Target, toxin Doc from Bacillota (possibly a single domain of the protein): MKRLTRHQVLRLHTMLINETGGCYGLRDEGLLDSALNAPFQSFDGEDLYQTVPAKAARLGFSLINNHAFIDGNKRIGILVMLTFLEMNGFTPDCTDDELIQLGLQLAAGQMDDRQLLDWIIDHV

Starting binder, a 122-residue nanobody (VHH): QVQLQESGGGLVQAGGSLRLSCAKSGRDSSIRAMGWFRQAPGKEREFVAAIRGKQGFTNYADSVKGRFTILRDKGMNTAYLQMNSLEPEDTAVYYCAAGPSFRGNEVVNAFWGQGTQVTVSS

Predicted complex (target, then binder):
Amino acid sequence: MKRLTRHQVLRLHTMLINETGGCYGLRDEGLLDSALNAPFQSFDGEDLYQTVPAKAARLGFSLINNHAFIDGNKRIGILVMLTFLEMNGFTPDCTDDELIQLGLQLAAGQMDDRQLLDWIIDHV
Amino acid sequence: QVQLQESGGGLVQAGGSLRLSCAKSGRDSSIRAMGWFRQAPGKEREFVAAIRGKQGFTNYADSVKGRFTILRDKGMNTAYLQMNSLEPEDTAVYYCAAGPSFRGNEVVNAFWGQGTQVTVSS
């Protein structure tokens, strides 16, 4: 299974800010690492998130809600999630408007990672 | 508007098999999932099976796992429910549903078919 490294995520965030505006910068390195590691956590010898879509859902949810960056946490969370899906053989099918609404729902606490998984399942 | 047409219901002996079909007509690019639900007399409608997204992810109610298989054609316009090892408890009206997404075992903003009767005699 292919994973995004911390360095790759930082590069994606810089590119995202360059293209769409906002402030550069990582506010909390530990919160970023926590979000990147969360999808791959195990308990009692078994992965908590067993499939690529389930890991992608946790990854996007954690990046958005951990707020590790100064700016663009919604945007980078969705971008990294979609990139992780593509790297692992799943091509998302959605419009820009659908992505915007998804990000707003996640940030407003209106969607948990289980509901995000349902969204992913329906769009890949 | 999207319309769903079920077929393939009928009477079958316990242990037998049936294959239900659901043809979707009409254009709506937001439809990404199709599924089957059933309602037995005196019971609430319950989830049976779903097939979702371009990848065709499937999920099933526990009561039908290993006996029922949901399938879909390449064009995503027809879903099938292959029902094997049928039991009298499977007797119900089976409804096809289609919509943009699932939330748990429910189809959000679903279009529904008219239903087809499946009767399993002992």

The site lay around the C-terminal end of the Doc sequence shown. Helices contributed P53, E98, Q115, D118, W119, I121, D122 and H123, and loops contributed G89, F90, T91, D93, C94 and the last residue, V124. The surface thus combined acidic side chains with a nonpolar patch. The nanobody, numbered sequentially rather than by an antibody scheme, met it through R32 of CDR1, R52, K54, Q55 and F57 of CDR2, and F102 and G104 of CDR3.

All structures and effects on binding described here were computed by a prediction model, not measured in a laboratory. Each candidate carried mutations in the binder and was compared with the template, the best design up to that point.

## Candidate 1: R52Y/G104Y

R52Y/G104Y scored far below the starting template. Binder R52 had formed salt bridges with target D118 and D122, hydrogen-bonded to the D118 backbone and rested against I121, while binder G104 had bonded to D118 through its backbone. The mutant could not be placed reliably on Doc. Lost charge at 52 and added bulk at 104 were both plausible causes, which this pair could not separate.

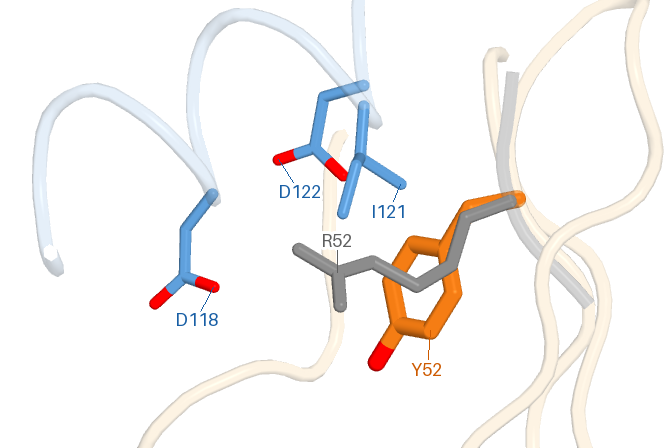
R52Y near target D118, I121 and D122, with the old side chain in gray, the new one in orange and target residues in blue. Each close-up shows one of several predicted models, with close polar atoms joined by dashes; the discussion ignores those that don't recur across predictions.

## Candidate 2: A33G/T58I

The pair A33G/T58I ranked better and became the template. In CDR1, A33 had only grazed target D122, and G33 made no persistent contact. Position 58 in CDR2 did not engage Doc steadily as either threonine or isoleucine. The contacts did not explain the gain, and neither mutation could be credited alone.

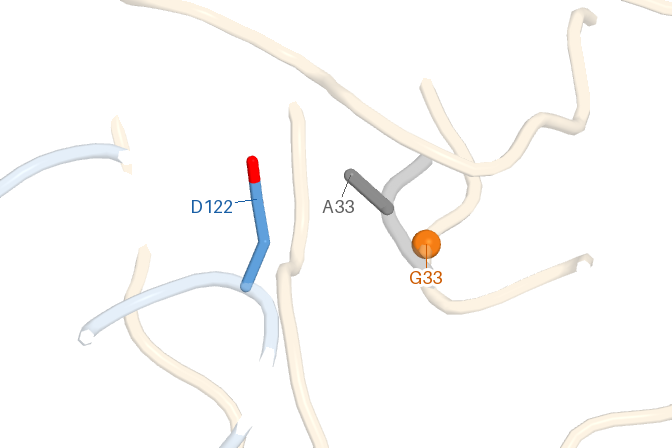
A33G beside target D122.

## Candidate 3: R52K

With R52K, the design was far inferior by the score. The arginine's salt bridges to target D118 and D122 and its contact with I121 gave way to a complex with no dependable geometry. Because lysine kept the positive charge, charge alone appeared insufficient. Arginine's longer reach and flat guanidinium group, which donates hydrogen bonds in several directions, probably suited the paired aspartates.

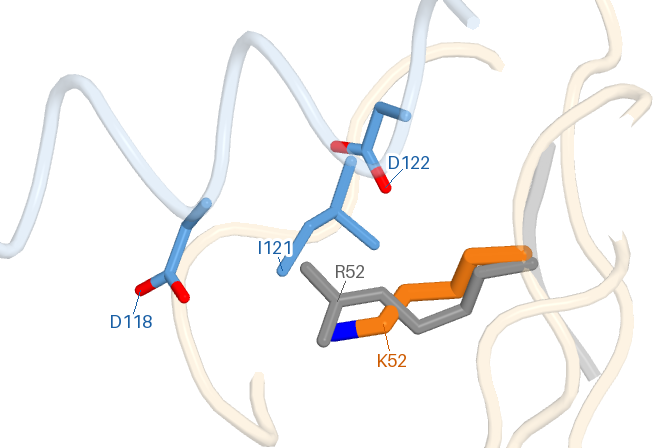
R52K with target D118, I121 and D122.

## Candidate 4: G53I

G53I ranked far worse than the template. Binder G53, in CDR2, had lightly brushed target I121, D122 and V124, and the isoleucine variant yielded no trustworthy binding mode. A glycine this close to the target may have left no room for a branched side chain, or may have allowed a loop conformation that other residues adopt poorly.

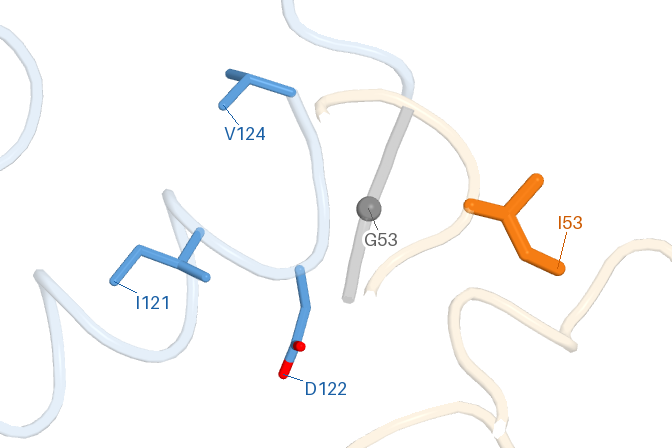
G53I laid onto the template's pose, with target I121, D122 and V124.

## Candidate 5: R103L

The CDR3 mutation R103L scored below the template. R103 had lain against target D118, whereas leucine scarcely reached it. A backbone hydrogen bond from binder G104 to D118 appeared, but the design was not kept. A long, positive side chain presumably suited this acidic surface better than a shorter, nonpolar one.

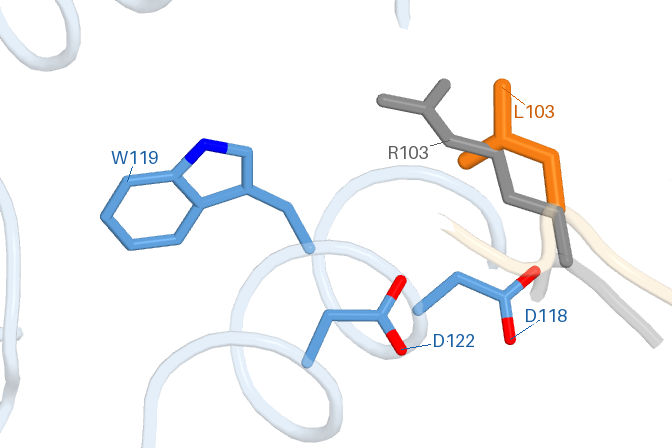
R103L near target D118, W119 and D122.

## Candidate 6: R32N

By the score, R32N was far inferior. Binder R32 had formed salt bridges with target D93 and E98, hydrogen-bonded to the D93 backbone and leaned on D122 and H123. With asparagine, the model found no convincing arrangement of the complex. The short, neutral amide probably could neither span these parts of Doc nor complement their negative charge.

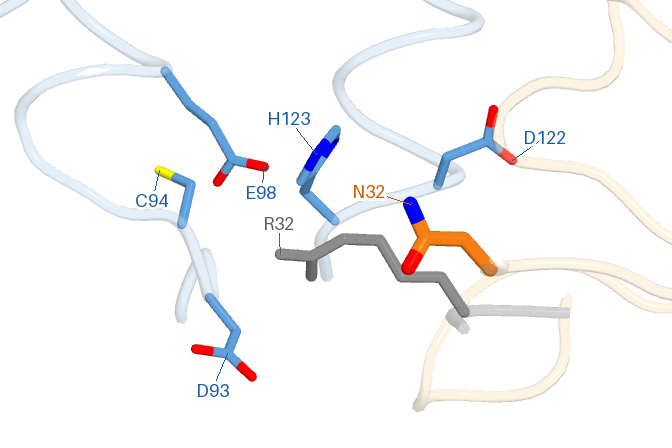
R32N among target D93, C94, E98, D122 and H123.

## Candidate 7: R52L/F102R

R52L/F102R scored far below the template. Leucine removed the group that had paired with target D118 and D122, while arginine replaced a CDR3 phenylalanine that had only skimmed D122. The position of the mutant on Doc was uncertain. A positive charge supplied from CDR3 evidently did not rescue the loss of R52, although the effect of F102R itself remained unknown.

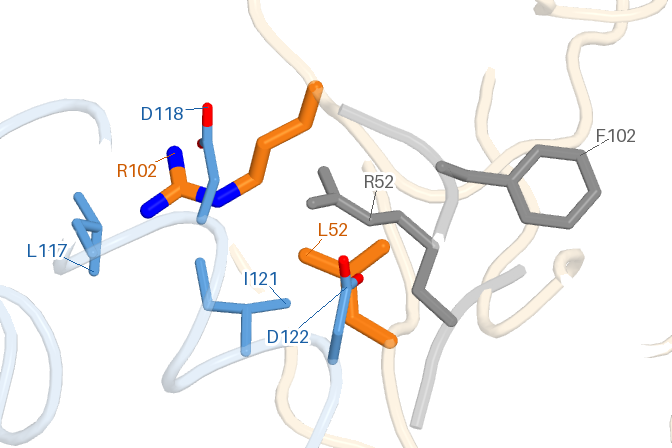
R52L/F102R with target L117, D118, I121 and D122.

## Candidate 8: S101G

S101G proved superior by the score and was carried forward. In CDR3, S101 had hydrogen-bonded to target D122, which glycine merely brushed. Elsewhere, binder G104 gained a backbone hydrogen bond to D118, and binder F57 lost contact with target F90. The serine's bond was therefore dispensable in the model, and glycine may have let CDR3 settle more favorably against the helix. The template now carried A33G/T58I/S101G.

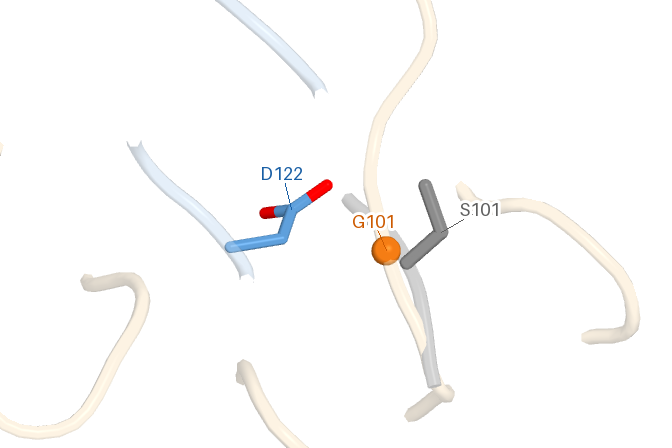
S101G beside target D122.

## Candidate 9: Q55Y/F102I

The combination Q55Y/F102I ranked far worse. Y55 kept the glutamine's contacts with target F90 and V124, but exchanged the main-chain hydrogen bond with V124 for bonds to the backbone of G89 and T91. I102 lost the backbone bond that F102 had made to target D122, and binder G104 lost its bond to D118. New contacts of binder F57 with F90 and binder R103 with D118 did not compensate. The lost backbone bonds may have mattered most, but neither mutation could be blamed separately.

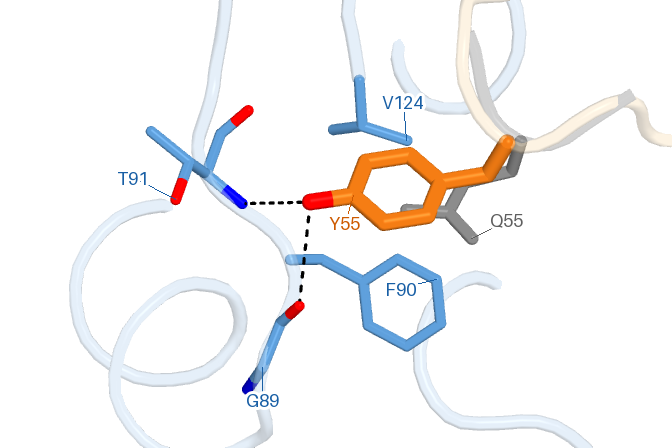
Q55Y near target G89, F90, T91 and V124.

## Candidate 10: R52N

R52N left the design far below the template in score. Asparagine made only glancing contact with target I121 and D122, losing the arginine's salt bridges and its bond to the D118 backbone. The nanobody shifted on Doc, and binder F102 and G104 lost their backbone bonds to D122 and D118. Binder R103 took up a salt bridge with D118 without restoring the score. R52 thus seemed to help hold CDR3 in register as well as making its own contacts.

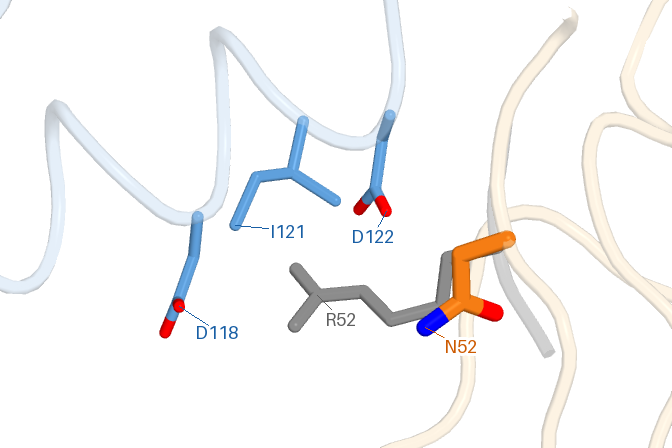
R52N with target D118, I121 and D122.

## Candidate 11: R32N/K54R

Together, R32N/K54R were far inferior by the score. N32 hydrogen-bonded to the backbone of target D122 but lacked the arginine's salt bridges to D93 and E98. In CDR2, R54 preserved the lysine's bonds to the T91 and V124 backbones and its contact with V124, and added a salt bridge to D93. Since R32N had already scored far lower alone, it was the likelier cause, and reaching D93 from another loop did not make up for it.

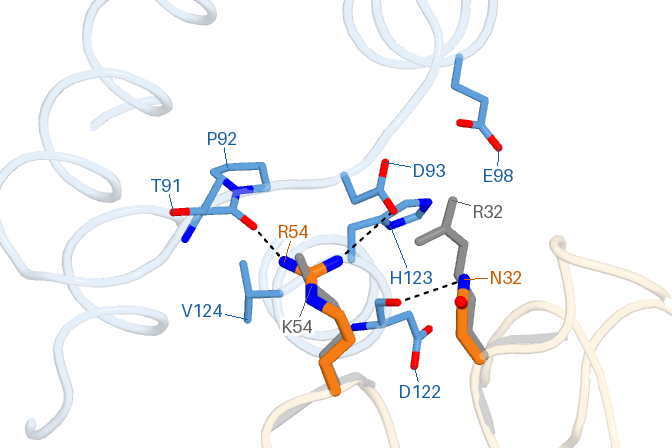
R32N/K54R among target T91, P92, D93, E98, D122, H123 and V124.

## Candidate 12: G53A/G101S

G53A/G101S ranked far worse. Binder G53 had sat just within reach of target I121, D122 and V124, and G101 of D122, but the mutant had no well-defined placement. Serine at 101 had supported a defined complex in earlier templates, which pointed to G53A as the main cause. As with isoleucine, the likely problem was limited space or loop geometry, here upset by just a methyl group.

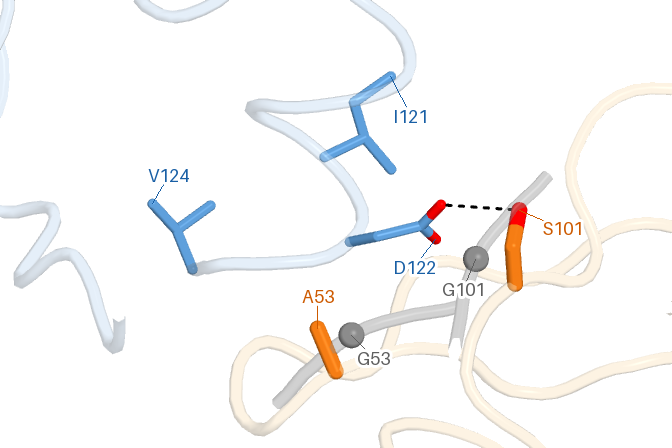
G53A/G101S near target I121, D122 and V124.

## Candidate 13: K54V/G101H

The score for K54V/G101H fell far below that of the template. K54 had hydrogen-bonded to the backbones of target T91 and V124 and lain along V124, while G101 had been marginally in touch with D122. No reliable complex emerged for the mutant. Valine lacked lysine's reach and charged tip, and histidine may have crowded CDR3, so either could have been responsible.

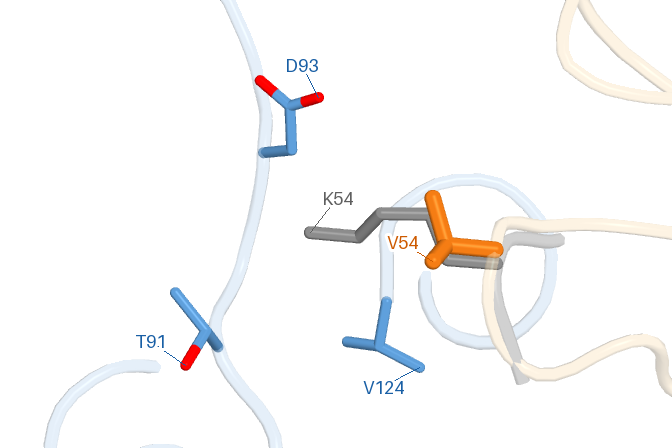
K54V with target T91, D93 and V124.

## Candidate 14: F102W

F102W ranked worse than the template. Tryptophan retained the backbone hydrogen bond to target D122, and binder R32 gained a hydrogen bond to H123. The larger ring added no contact of its own, and the interface offered no clear explanation for the decline.

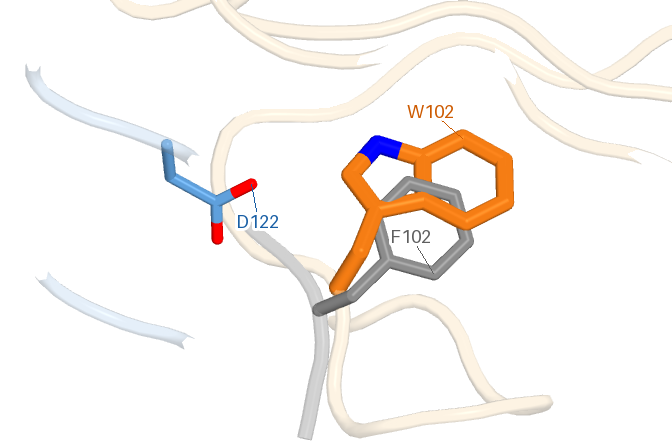
F102W beside target D122.

## Candidate 15: R52I

R52I was far inferior to the template by the score. Isoleucine might in principle have nestled against target I121, as the arginine had, but it could not pair with D118 and D122 or bond to the D118 backbone through its side chain. The model could not settle the mutant on Doc. This agreed with the other substitutions at 52, all of which removed the guanidinium group.

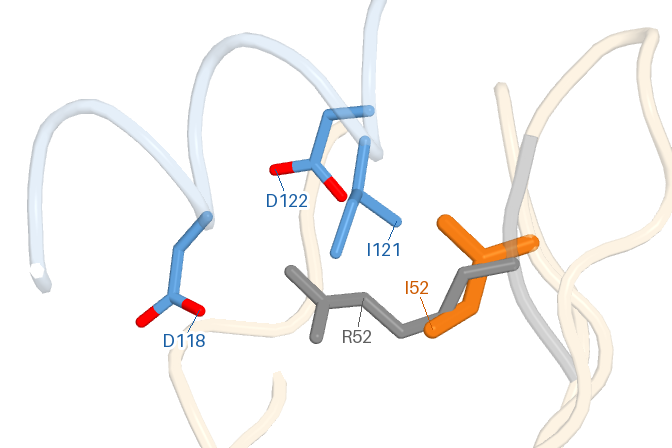
R52I with target D118, I121 and D122.

## Candidate 16: R32N/Q55V

Introducing R32N/Q55V gave a far worse rank. The template had used R32 to reach target D93, E98, D122 and H123, and Q55 to contact F90 and V124, with a main-chain bond to the latter. The mutant's orientation on Doc was unresolved. R32N alone had behaved similarly, so little could be concluded about valine at 55 except that it provided no rescue.

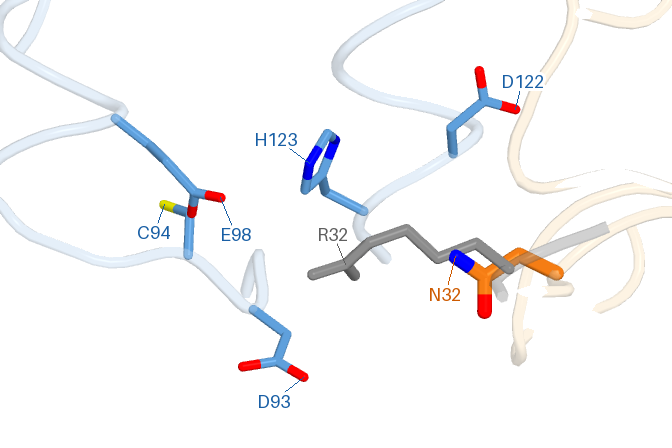
R32N among target D93, C94, E98, D122 and H123.

## Candidate 17: I58T/V108I

I58T/V108I scored above the template and replaced it. The first mutation restored the original CDR2 threonine, and the second slightly enlarged a CDR3 side chain. Neither position made lasting contact with Doc before or after, but binder F57 regained its contact with target F90. An indirect adjustment of the loops was plausible, although it could not be assigned to either mutation.

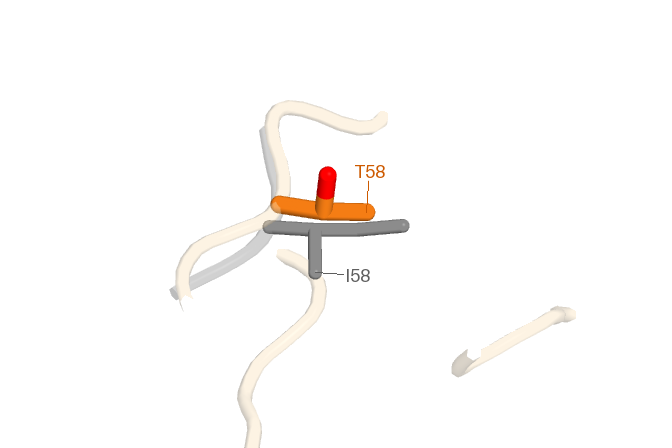
I58T, with no target residue close enough to be drawn.

## Candidate 18: G33A/K54R

G33A/K54R ranked about level with the template, which was retained. A33 again grazed target D122, while binder R32 lost its contact with that residue. R54 lay against target D93 and formed a salt bridge with it. It kept the main-chain bond with V124, but gave up the lysine's bond to T91 and its nonbonded contact with V124. These gains and losses may have offset one another.

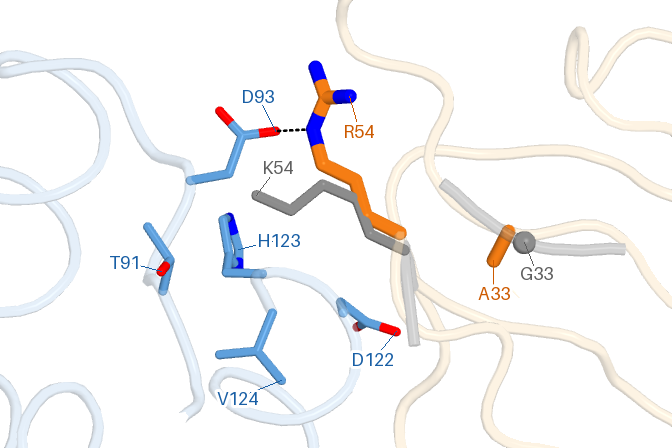
G33A/K54R near target T91, D93, D122, H123 and V124.

## The resulting design

Candidate 17 was the best overall. It differed from the starting nanobody by A33G/S101G/V108I and ranked far better, with an interface predicted at moderate confidence.

Final sequence: QVQLQESGGGLVQAGGSLRLSCAKSGRDSSIRGMGWFRQAPGKEREFVAAIRGKQGFTNYADSVKGRFTILRDKGMNTAYLQMNSLEPEDTAVYYCAAGPGFRGNEVINAFWGQGTQVTVSS

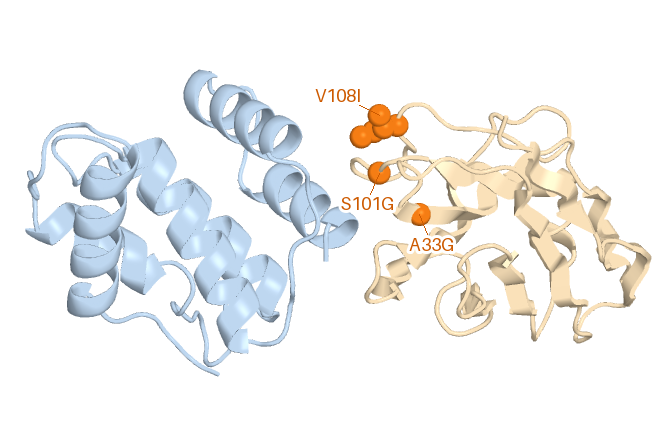
The final complex, with the target in pale blue, the binder in pale orange and side chains that differ from the start as orange spheres.

## What the predictions favored

The predictions favored arginines against the acidic parts of Doc. Binder R52 paired with target D118 and D122, and binder R32 with D93 and E98. Even lysine did not substitute at 52, and no design with asparagine at 32 came close to its template. Arginine was also preferred to leucine at binder position 103, where it finally lay against D118 and formed a salt bridge with D122.

At target V124, the preferred arrangement used main-chain hydrogen bonds from binder K54 and Q55, with the aromatic F57 covering target P53, F90, I121 and V124. F57 was never varied, so its role rested on contacts alone. Position 54 appeared to accept a long, positive side chain, either lysine or arginine. In CDR3, the backbones of F102 and G104 bonded to target D122 and D118, and phenylalanine was preferred to tryptophan at 102.

Glycine was favored at binder positions 53 and 101, while G33 and I108 entered only in paired mutations and had no steady contact with Doc. The changes to avoid, according to the predictions, were replacing R32 or R52, adding a side chain at 53, and giving up the backbone hydrogen bonds to target D118, D122 and V124 for new contacts elsewhere.